# Side-chain swaps in a nanobody against a LysR family regulator

The target was a LysR family transcriptional regulator from Enterobacteriaceae.

Target sequence: MLNLQRVTMFIAVVDAGSFTLAAAALGQTKAVVSFNVRQLENELGVTLLLRSTRRLRLTDAGVLFYQRGWRS

Starting nanobody, numbered sequentially: EVQLVESGGGLVQAGGSLRLSCAASGSIDIFLLSRWYRQAPGKQRELVASIDSNGSTSYVDSVKGRFTISRDNAENTLYLQMNSLKPEDTAVYYCWDLLKIRTWEVYWGQGTQVTVSS

Predicted structure:
């Protein structure tokens, strides 16, 4: 069961390359964006993003989901 | 570590052309998706064009027919050919890449200024 708001936040994080930049683009806090992406991952049962101190990283599942996201 | 370096920006009169380049430095395992964004003063950064690893392209309506995105995969260099430039195309142009080095990562270039005078 997918939450459209959470998917939108995930896409924004990938597009921006960081949670901070995505939050700014969305008019949300970093905490809200991070929480919603984590909840999306819980709903899907897979990890989509790997956080690091330097750079946002995606799992293979994250890339696949991003490519297929809201098309169709 | 990979860095994206844009070039080819500058000052040009309306109706003119520019070709932007974005070269990726370093070793890249897999390229997936490349994009050009632009940001005009006081506006949010907007998507201009995309090209995927299959060569499929897309454009924002305001640049269709005037701009062409392409990629030289052997040189890991992304291009934006901008023809029939208008003053409203004035912006800082940024390249964006989703690449696999060891993991999948998103990279941004530093931006190159394009100024179109009337």
């Amino acid at each position: 069961m997918l939450n459209l708001q959470r998917v939108t936040m995930f896409i924004a994080v990938v597009d921006a390359g960081s949670f901070t930049l995505a939050a700014a683009a969305l008019g949300q806090t970093k905490a809200v964006v991070s929480f919603n992406v984590r909840q999306l991952e819980n709903e899907l049962g897979v990890t989509l993003l790997l956080r690091s101190t330097r750079r946002l990283r995606l799992t293979d599942a994250g890339v696949l989901f991003y490519q297929r996201g809201w098309r169709s | 570590e990979v860095q994206l370096v844009e070039s080819g920006g500058g000052l040009v009169q309306a109706g003119g052309s520019l070709r932007l380049s974005c070269a990726a430095s370093g070793s890249i395992d897999i390229f997936l998706l490349s994009r050009w964004y632009r940001q005009a003063p006081g506006k949010q950064r907007e998507l201009v064009a995309s090209i995927d690893s299959n060569g499929s392209t897309s454009y924002v309506d305001s640049v269709k027919g005037r701009f062409t995105i392409s990629r030289d995969n052997a040189e890991n260099t992304l291009y934006l050919q901008m023809n029939s430039l208008k003053p409203e195309d004035t912006a800082v142009y940024y390249c964006w890449d989703l690449l696999k080095i060891r993991t999948w990562e998103v990279y941004w270039g530093q931006g190159t200024q394009v100024t179109v005078s009337s």

All structures and binding effects described here were computed, and none was measured experimentally.

## 1. E105G+Y107R

In the binder's CDR3 loop, E105 formed salt bridges with target R55 and R57, and Y107 rested against target R55. The E105G+Y107R change was predicted to hurt binding relative to the starting design, which remained the baseline. The mutant could not be placed reliably on the target. Removing an acid and adding a positive charge beside two arginines probably made the pairing unfavorable.

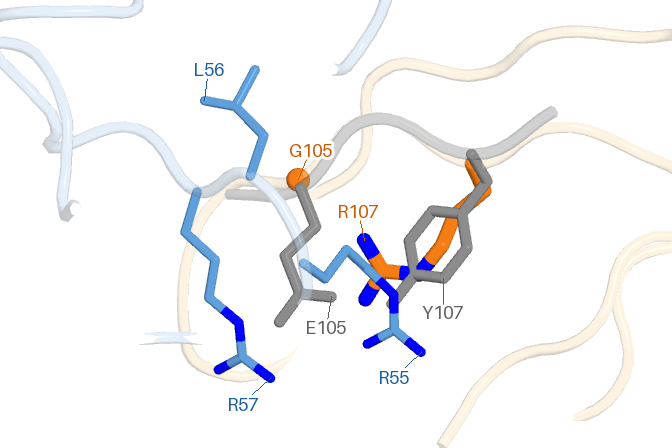
E105G+Y107R near target R55, L56 and R57, with old side chains in gray, new ones in orange and target residues in blue. In every panel, a dashed line is a polar contact in that particular model; the text goes by what most predictions agree on, which may be fewer bonds.

## 2. L98Q+K100R

In CDR3, L98 lay against target Y66, and K100 formed a salt bridge with target D60. Our model estimated that L98Q+K100R greatly diminished binding. No dependable complex emerged. Since arginine preserved the charge, the polar glutamine at a hydrophobic contact was the likelier cause, although neither swap was tested alone.

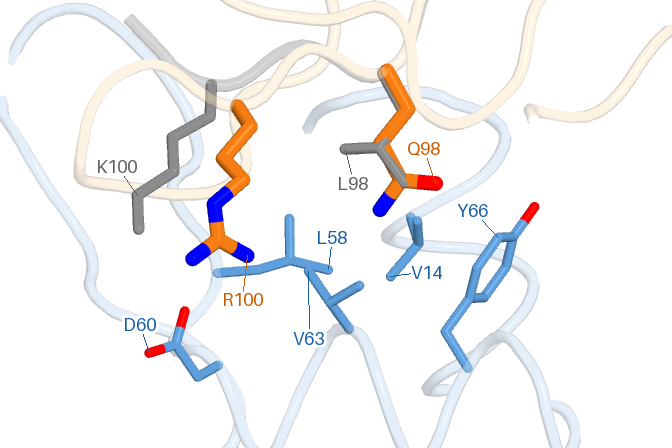
L98Q+K100R overlaid on the baseline pose, with target V14, L58, D60, V63 and Y66.

## 3. D52Y+V106I

D52 in CDR2 had no stable target contact, while V106 in CDR3 touched target V14 and G17. In a word, the prediction for D52Y+V106I was worse. Binder Y52 reached target W70, and I106 kept the valine's contacts while adding target L58 and a backbone hydrogen bond to target L56. These added contacts did not explain the decline.

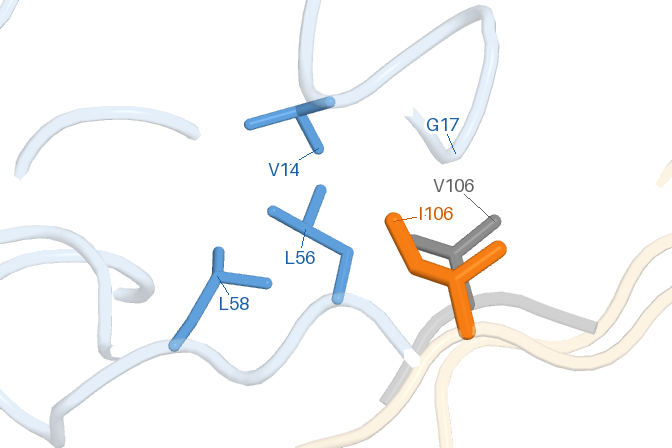
V106I with target V14, G17, L56 and L58.

## 4. W104F

W104 in CDR3 nestled against target L58 and V63, hydrogen-bonded to D60 and paired backbones with L58. The W104F mutant was expected to bind less avidly than the baseline. Phenylalanine retained the backbone pairing and the V63 contact but lost the L58 packing and the D60 bond. Binder K100 also lost its salt bridge to target D60. Tryptophan's larger ring and its NH donor both appeared useful here.

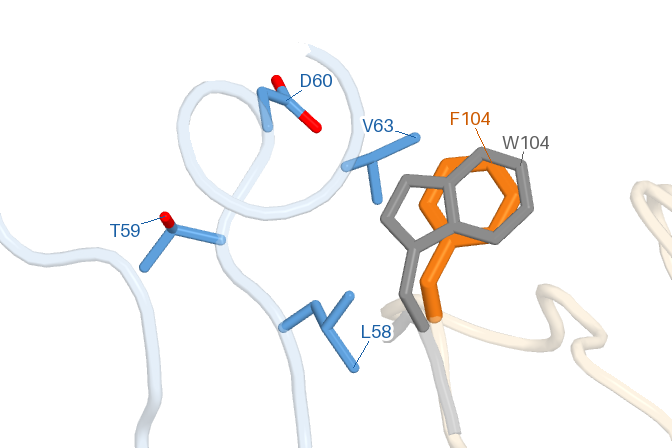
W104F with target L58, T59, D60 and V63.

## 5. L98G+Y107G

The CDR3 residues L98 and Y107 contacted target Y66 and R55, respectively. L98G+Y107G was modelled as a strongly affinity-reducing change. The mutant had no reliable binding geometry. The glycines removed both side chains and may also have made the loop too flexible.

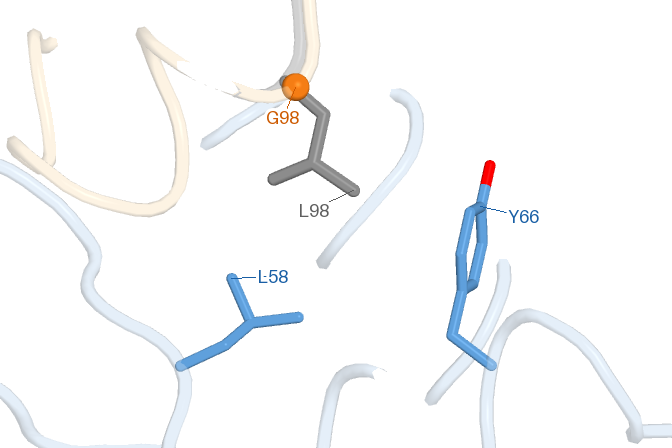
L98G overlaid on the baseline pose, with target L58 and Y66.

## 6. L99P+I101T

Neither L99 nor I101 in CDR3 consistently touched the target. With L99P+I101T, the binder was predicted to bind less readily. The new residues also stayed clear, but the intervening K100 lost its salt bridge to target D60, while binder L32 gained contact with target V63. Proline may have distorted the loop, though its effect was not separated from the threonine's.

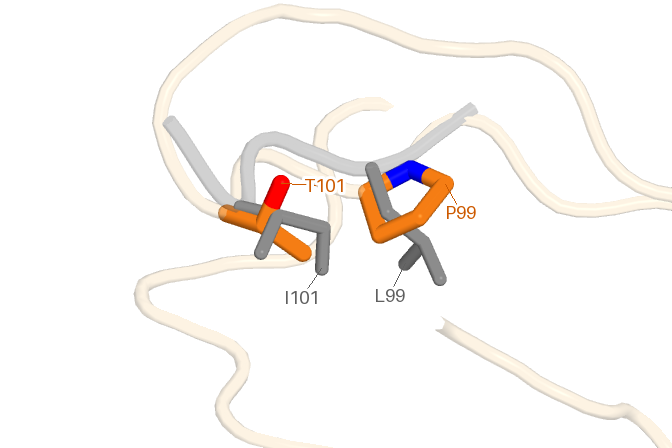
L99P+I101T, with no target residue near enough to be drawn.

## 7. D29R+Y107H

D29 in CDR1 had no lasting target contact, and Y107 in CDR3 leaned on target R55. The D29R+Y107H change was predicted to help binding greatly, and the mutant became the baseline. H107 kept the R55 contact and added a hydrogen bond to it, whereas binder R29 found no steady partner. The new bond offered a plausible explanation, but an indirect effect of the charge reversal could not be excluded.

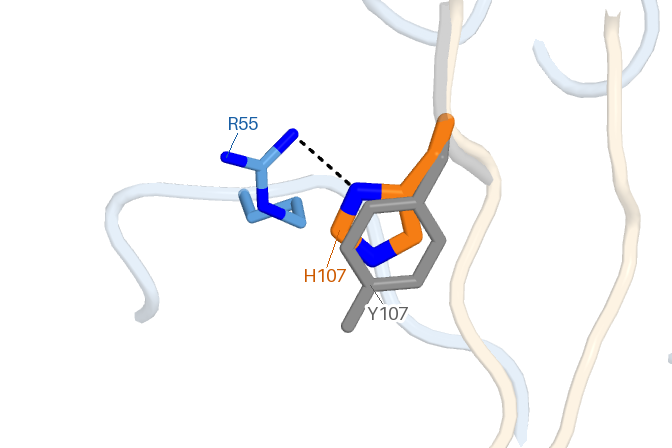
Y107H with target R55.

## 8. L32M+L33G

In CDR1, L32 sat against target Q67 and L33 grazed target Y66. Our model estimated that L32M+L33G diminished binding. M32 contacted target V63 and Q67, G33 only brushed target W70, and further contacts appeared elsewhere. These gains did not account for the result, which might have reflected a loosening of CDR1 by glycine.

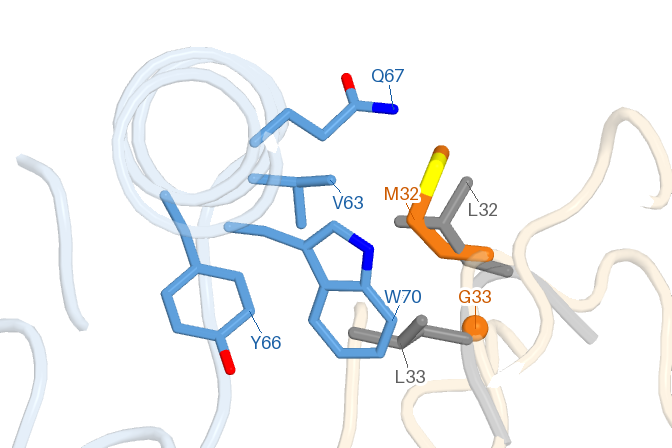
L32M+L33G with target V63, Y66, Q67 and W70.

## 9. S50W

S50 in CDR2 made no stable contact with the target. The computed verdict on S50W was, in a word, better, and the swap joined the baseline. W50 and the binder's framework residue L47 both settled against target W70 and R71. Binder R35 also reached W70, while binder L32 left target Q67. The large ring probably filled space that serine could not, extending the packed surface.

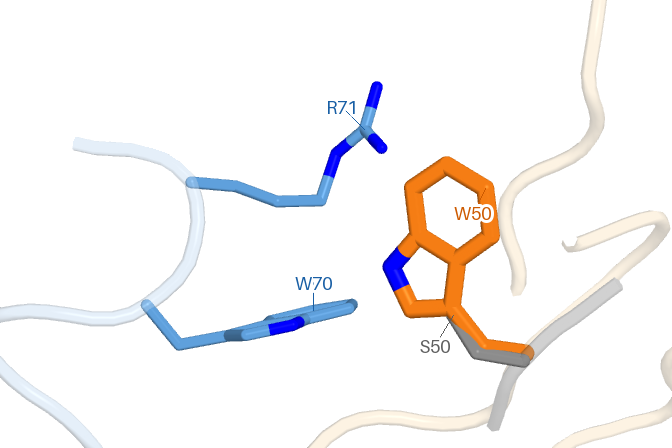
S50W with target W70 and R71.

## 10. R35W

R35 in CDR1 formed a salt bridge with target D15, hydrogen-bonded to target Y66 and lay against target W70. The R35W mutant was expected to bind far less avidly than the baseline. Its position on the target was uncertain. Tryptophan could not replace the charge pairing, and its rigid bulk may have fitted poorly.

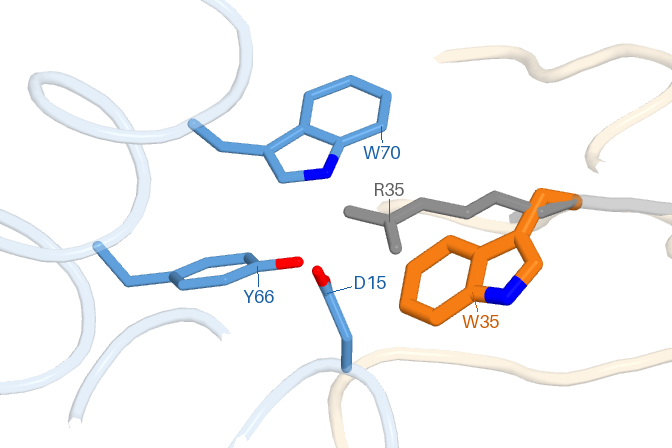
R35W overlaid on the baseline pose, with target D15, Y66 and W70.

## 11. R35V

This swap put a small hydrophobic residue in place of binder R35, the partner of target D15, Y66 and W70. In the modelled complex, R35V was a strongly affinity-reducing change. Again no trustworthy arrangement emerged. With large and small replacements both faring badly, the loss of arginine's charge and hydrogen bonding was a better explanation than bulk alone.

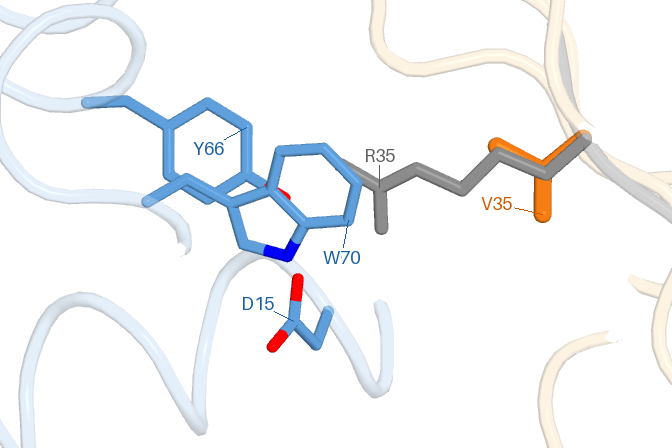
R35V overlaid on the baseline pose, with target D15, Y66 and W70.

## 12. W104D+H107W

In CDR3, W104 engaged target L58, D60 and V63, and H107 hydrogen-bonded to target R55. Carrying W104D+H107W, the binder was predicted to bind much less readily. Its contacts could not be assigned reliably. Aspartate removed a hydrophobic anchor and probably repelled target D60, consistent with the milder loss from W104F. The bulkier residue at binder position 107 may also have contributed.

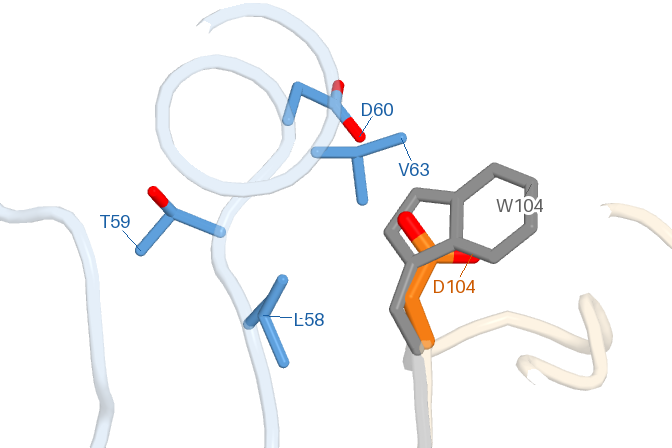
W104D with target L58, T59, D60 and V63.

## 13. W96L+L98Q

W96 in CDR3 hydrogen-bonded to the backbone of target D15 and rested on target Y66, while binder L98 now only skimmed target L58 and Y66. The W96L+L98Q change was predicted to hurt binding severely. No well-defined complex was obtained. Leucine lacked tryptophan's ring NH, which may have mattered, but L98Q had already appeared in another poor mutant, so the cause remained unresolved.

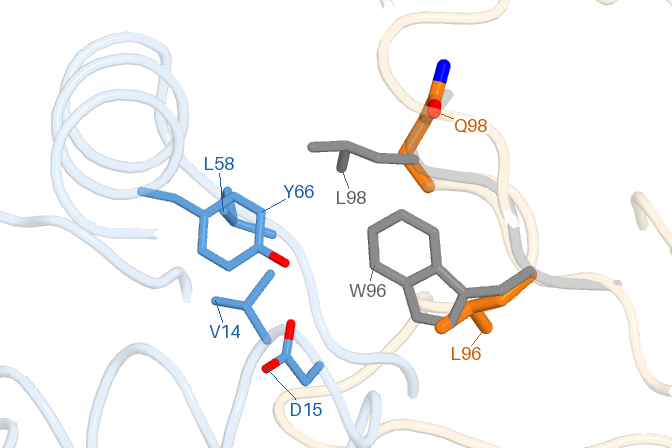
W96L+L98Q overlaid on the baseline pose, with target V14, D15, L58 and Y66.

## 14. I30E+S53G

I30 in CDR1 had no persistent target contact, and S53 in CDR2 hydrogen-bonded to target Q67. Our model estimated that I30E+S53G boosted binding, and both swaps entered the baseline. E30 had no steady partner, G53 only grazed Q67, and binder T103 gained packing against target R57. The local contacts did not explain the improvement, and neither swap could be credited alone.

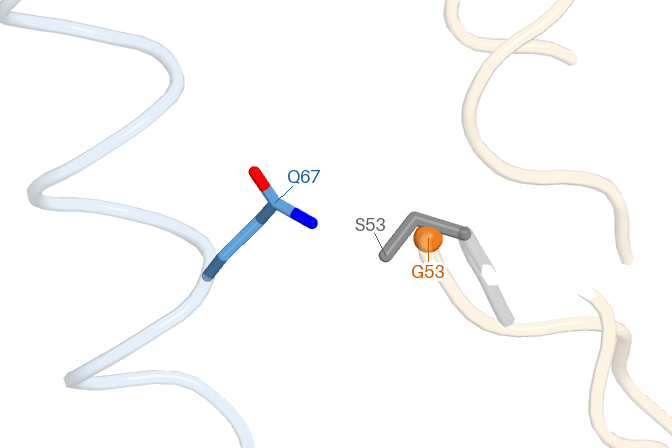
S53G with target Q67.

## 15. W50S+H107Y

These swaps restored the starting residues at binder W50, which covered target W70 and R71, and binder H107, which bonded to target R55. The prediction for W50S+H107Y was, in short, far worse. Binder S50 and L47 both lacked contact with W70 and R71, and Y107 touched R55 without the hydrogen bond. Contacts gained by binder L32, L33 and L98 apparently could not offset these losses.

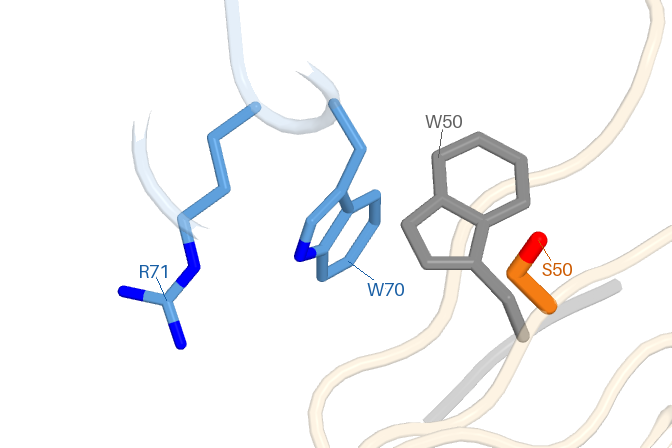
W50S with target W70 and R71.

## 16. L33Y+V106H

L33 in CDR1 lay against target Y66, while V106 in CDR3 sat on target G17 and made a backbone hydrogen bond to target R55. The L33Y+V106H mutant was expected to bind far less avidly than the baseline. It could not be positioned with confidence. Both swaps added bulk, so crowding near G17, Y66 or both was a likely cause.

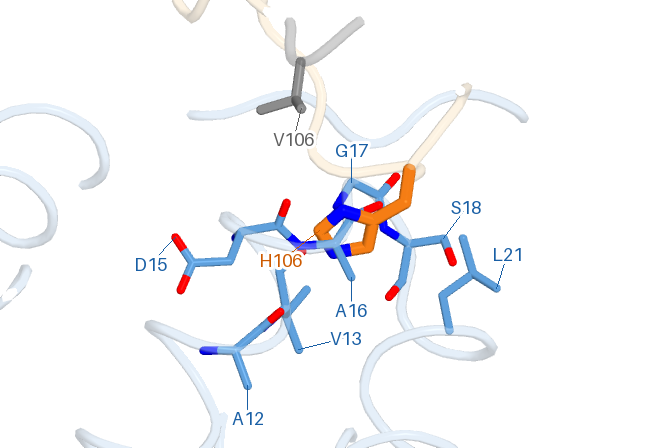
V106H overlaid on the baseline pose, with target A12, V13, D15, A16, G17, S18 and L21.

## 17. E30D+W50S

E30 in CDR1 had no stable target partner, whereas W50 in CDR2 contacted target W70 and R71. E30D+W50S was computed to be a strongly affinity-reducing change. Neither new residue held a target contact, and binder L47 and L98 lost target R71 and V63, respectively, despite some gains nearby. Given the earlier benefit of S50W alone, removing the tryptophan was probably the main cause.

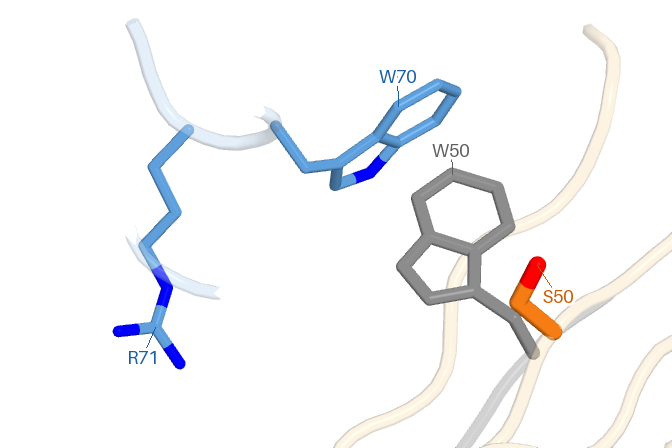
W50S with target W70 and R71.

## Best design and target preferences

The best design was mutant 14, which carried D29R+I30E+S50W+S53G+Y107H. It had a confidently modelled interface and was predicted to bind far better than the starting nanobody.

Final sequence: EVQLVESGGGLVQAGGSLRLSCAASGSIREFLLSRWYRQAPGKQRELVAWIDGNGSTSYVDSVKGRFTISRDNAENTLYLQMNSLKPEDTAVYYCWDLLKIRTWEVHWGQGTQVTVSS

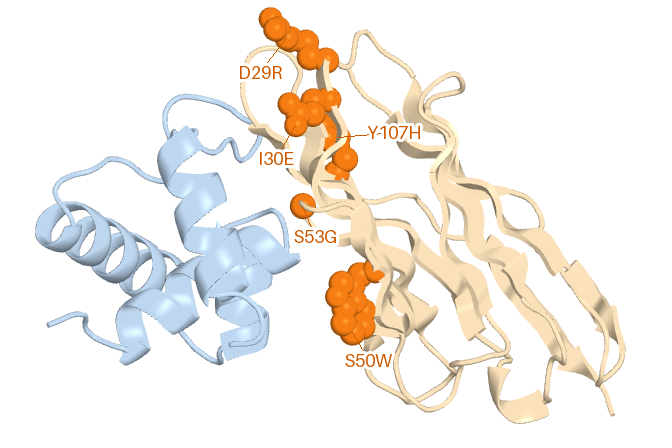
The final complex, with the target in pale blue, the binder in pale orange and side chains that differ from the start as orange spheres.

The predictions favored a binder with arginine at position 35 to pair with target D15, tryptophan at 50 to cover target W70 and R71, and tryptophan at 104 to contact target L58 and V63 while bonding to D60. Single swaps supported each of these choices.

Paired swaps gave less direct support for the rest of the interface. They favored binder E105 and a hydrogen-bonding H107 by the target's R55/R57 patch, binder K100 opposite target D60, and hydrophobic binder residues L33, W96 and L98 along the target helix bearing V63 and Y66. A compact valine at binder position 106 appeared to suit target G17.

The predictions disfavored mutants that placed like charges together, stripped contacting CDR3 side chains down to glycine, put proline at position 99 or added bulk at 106. Extra contacts alone did not ensure better predicted binding.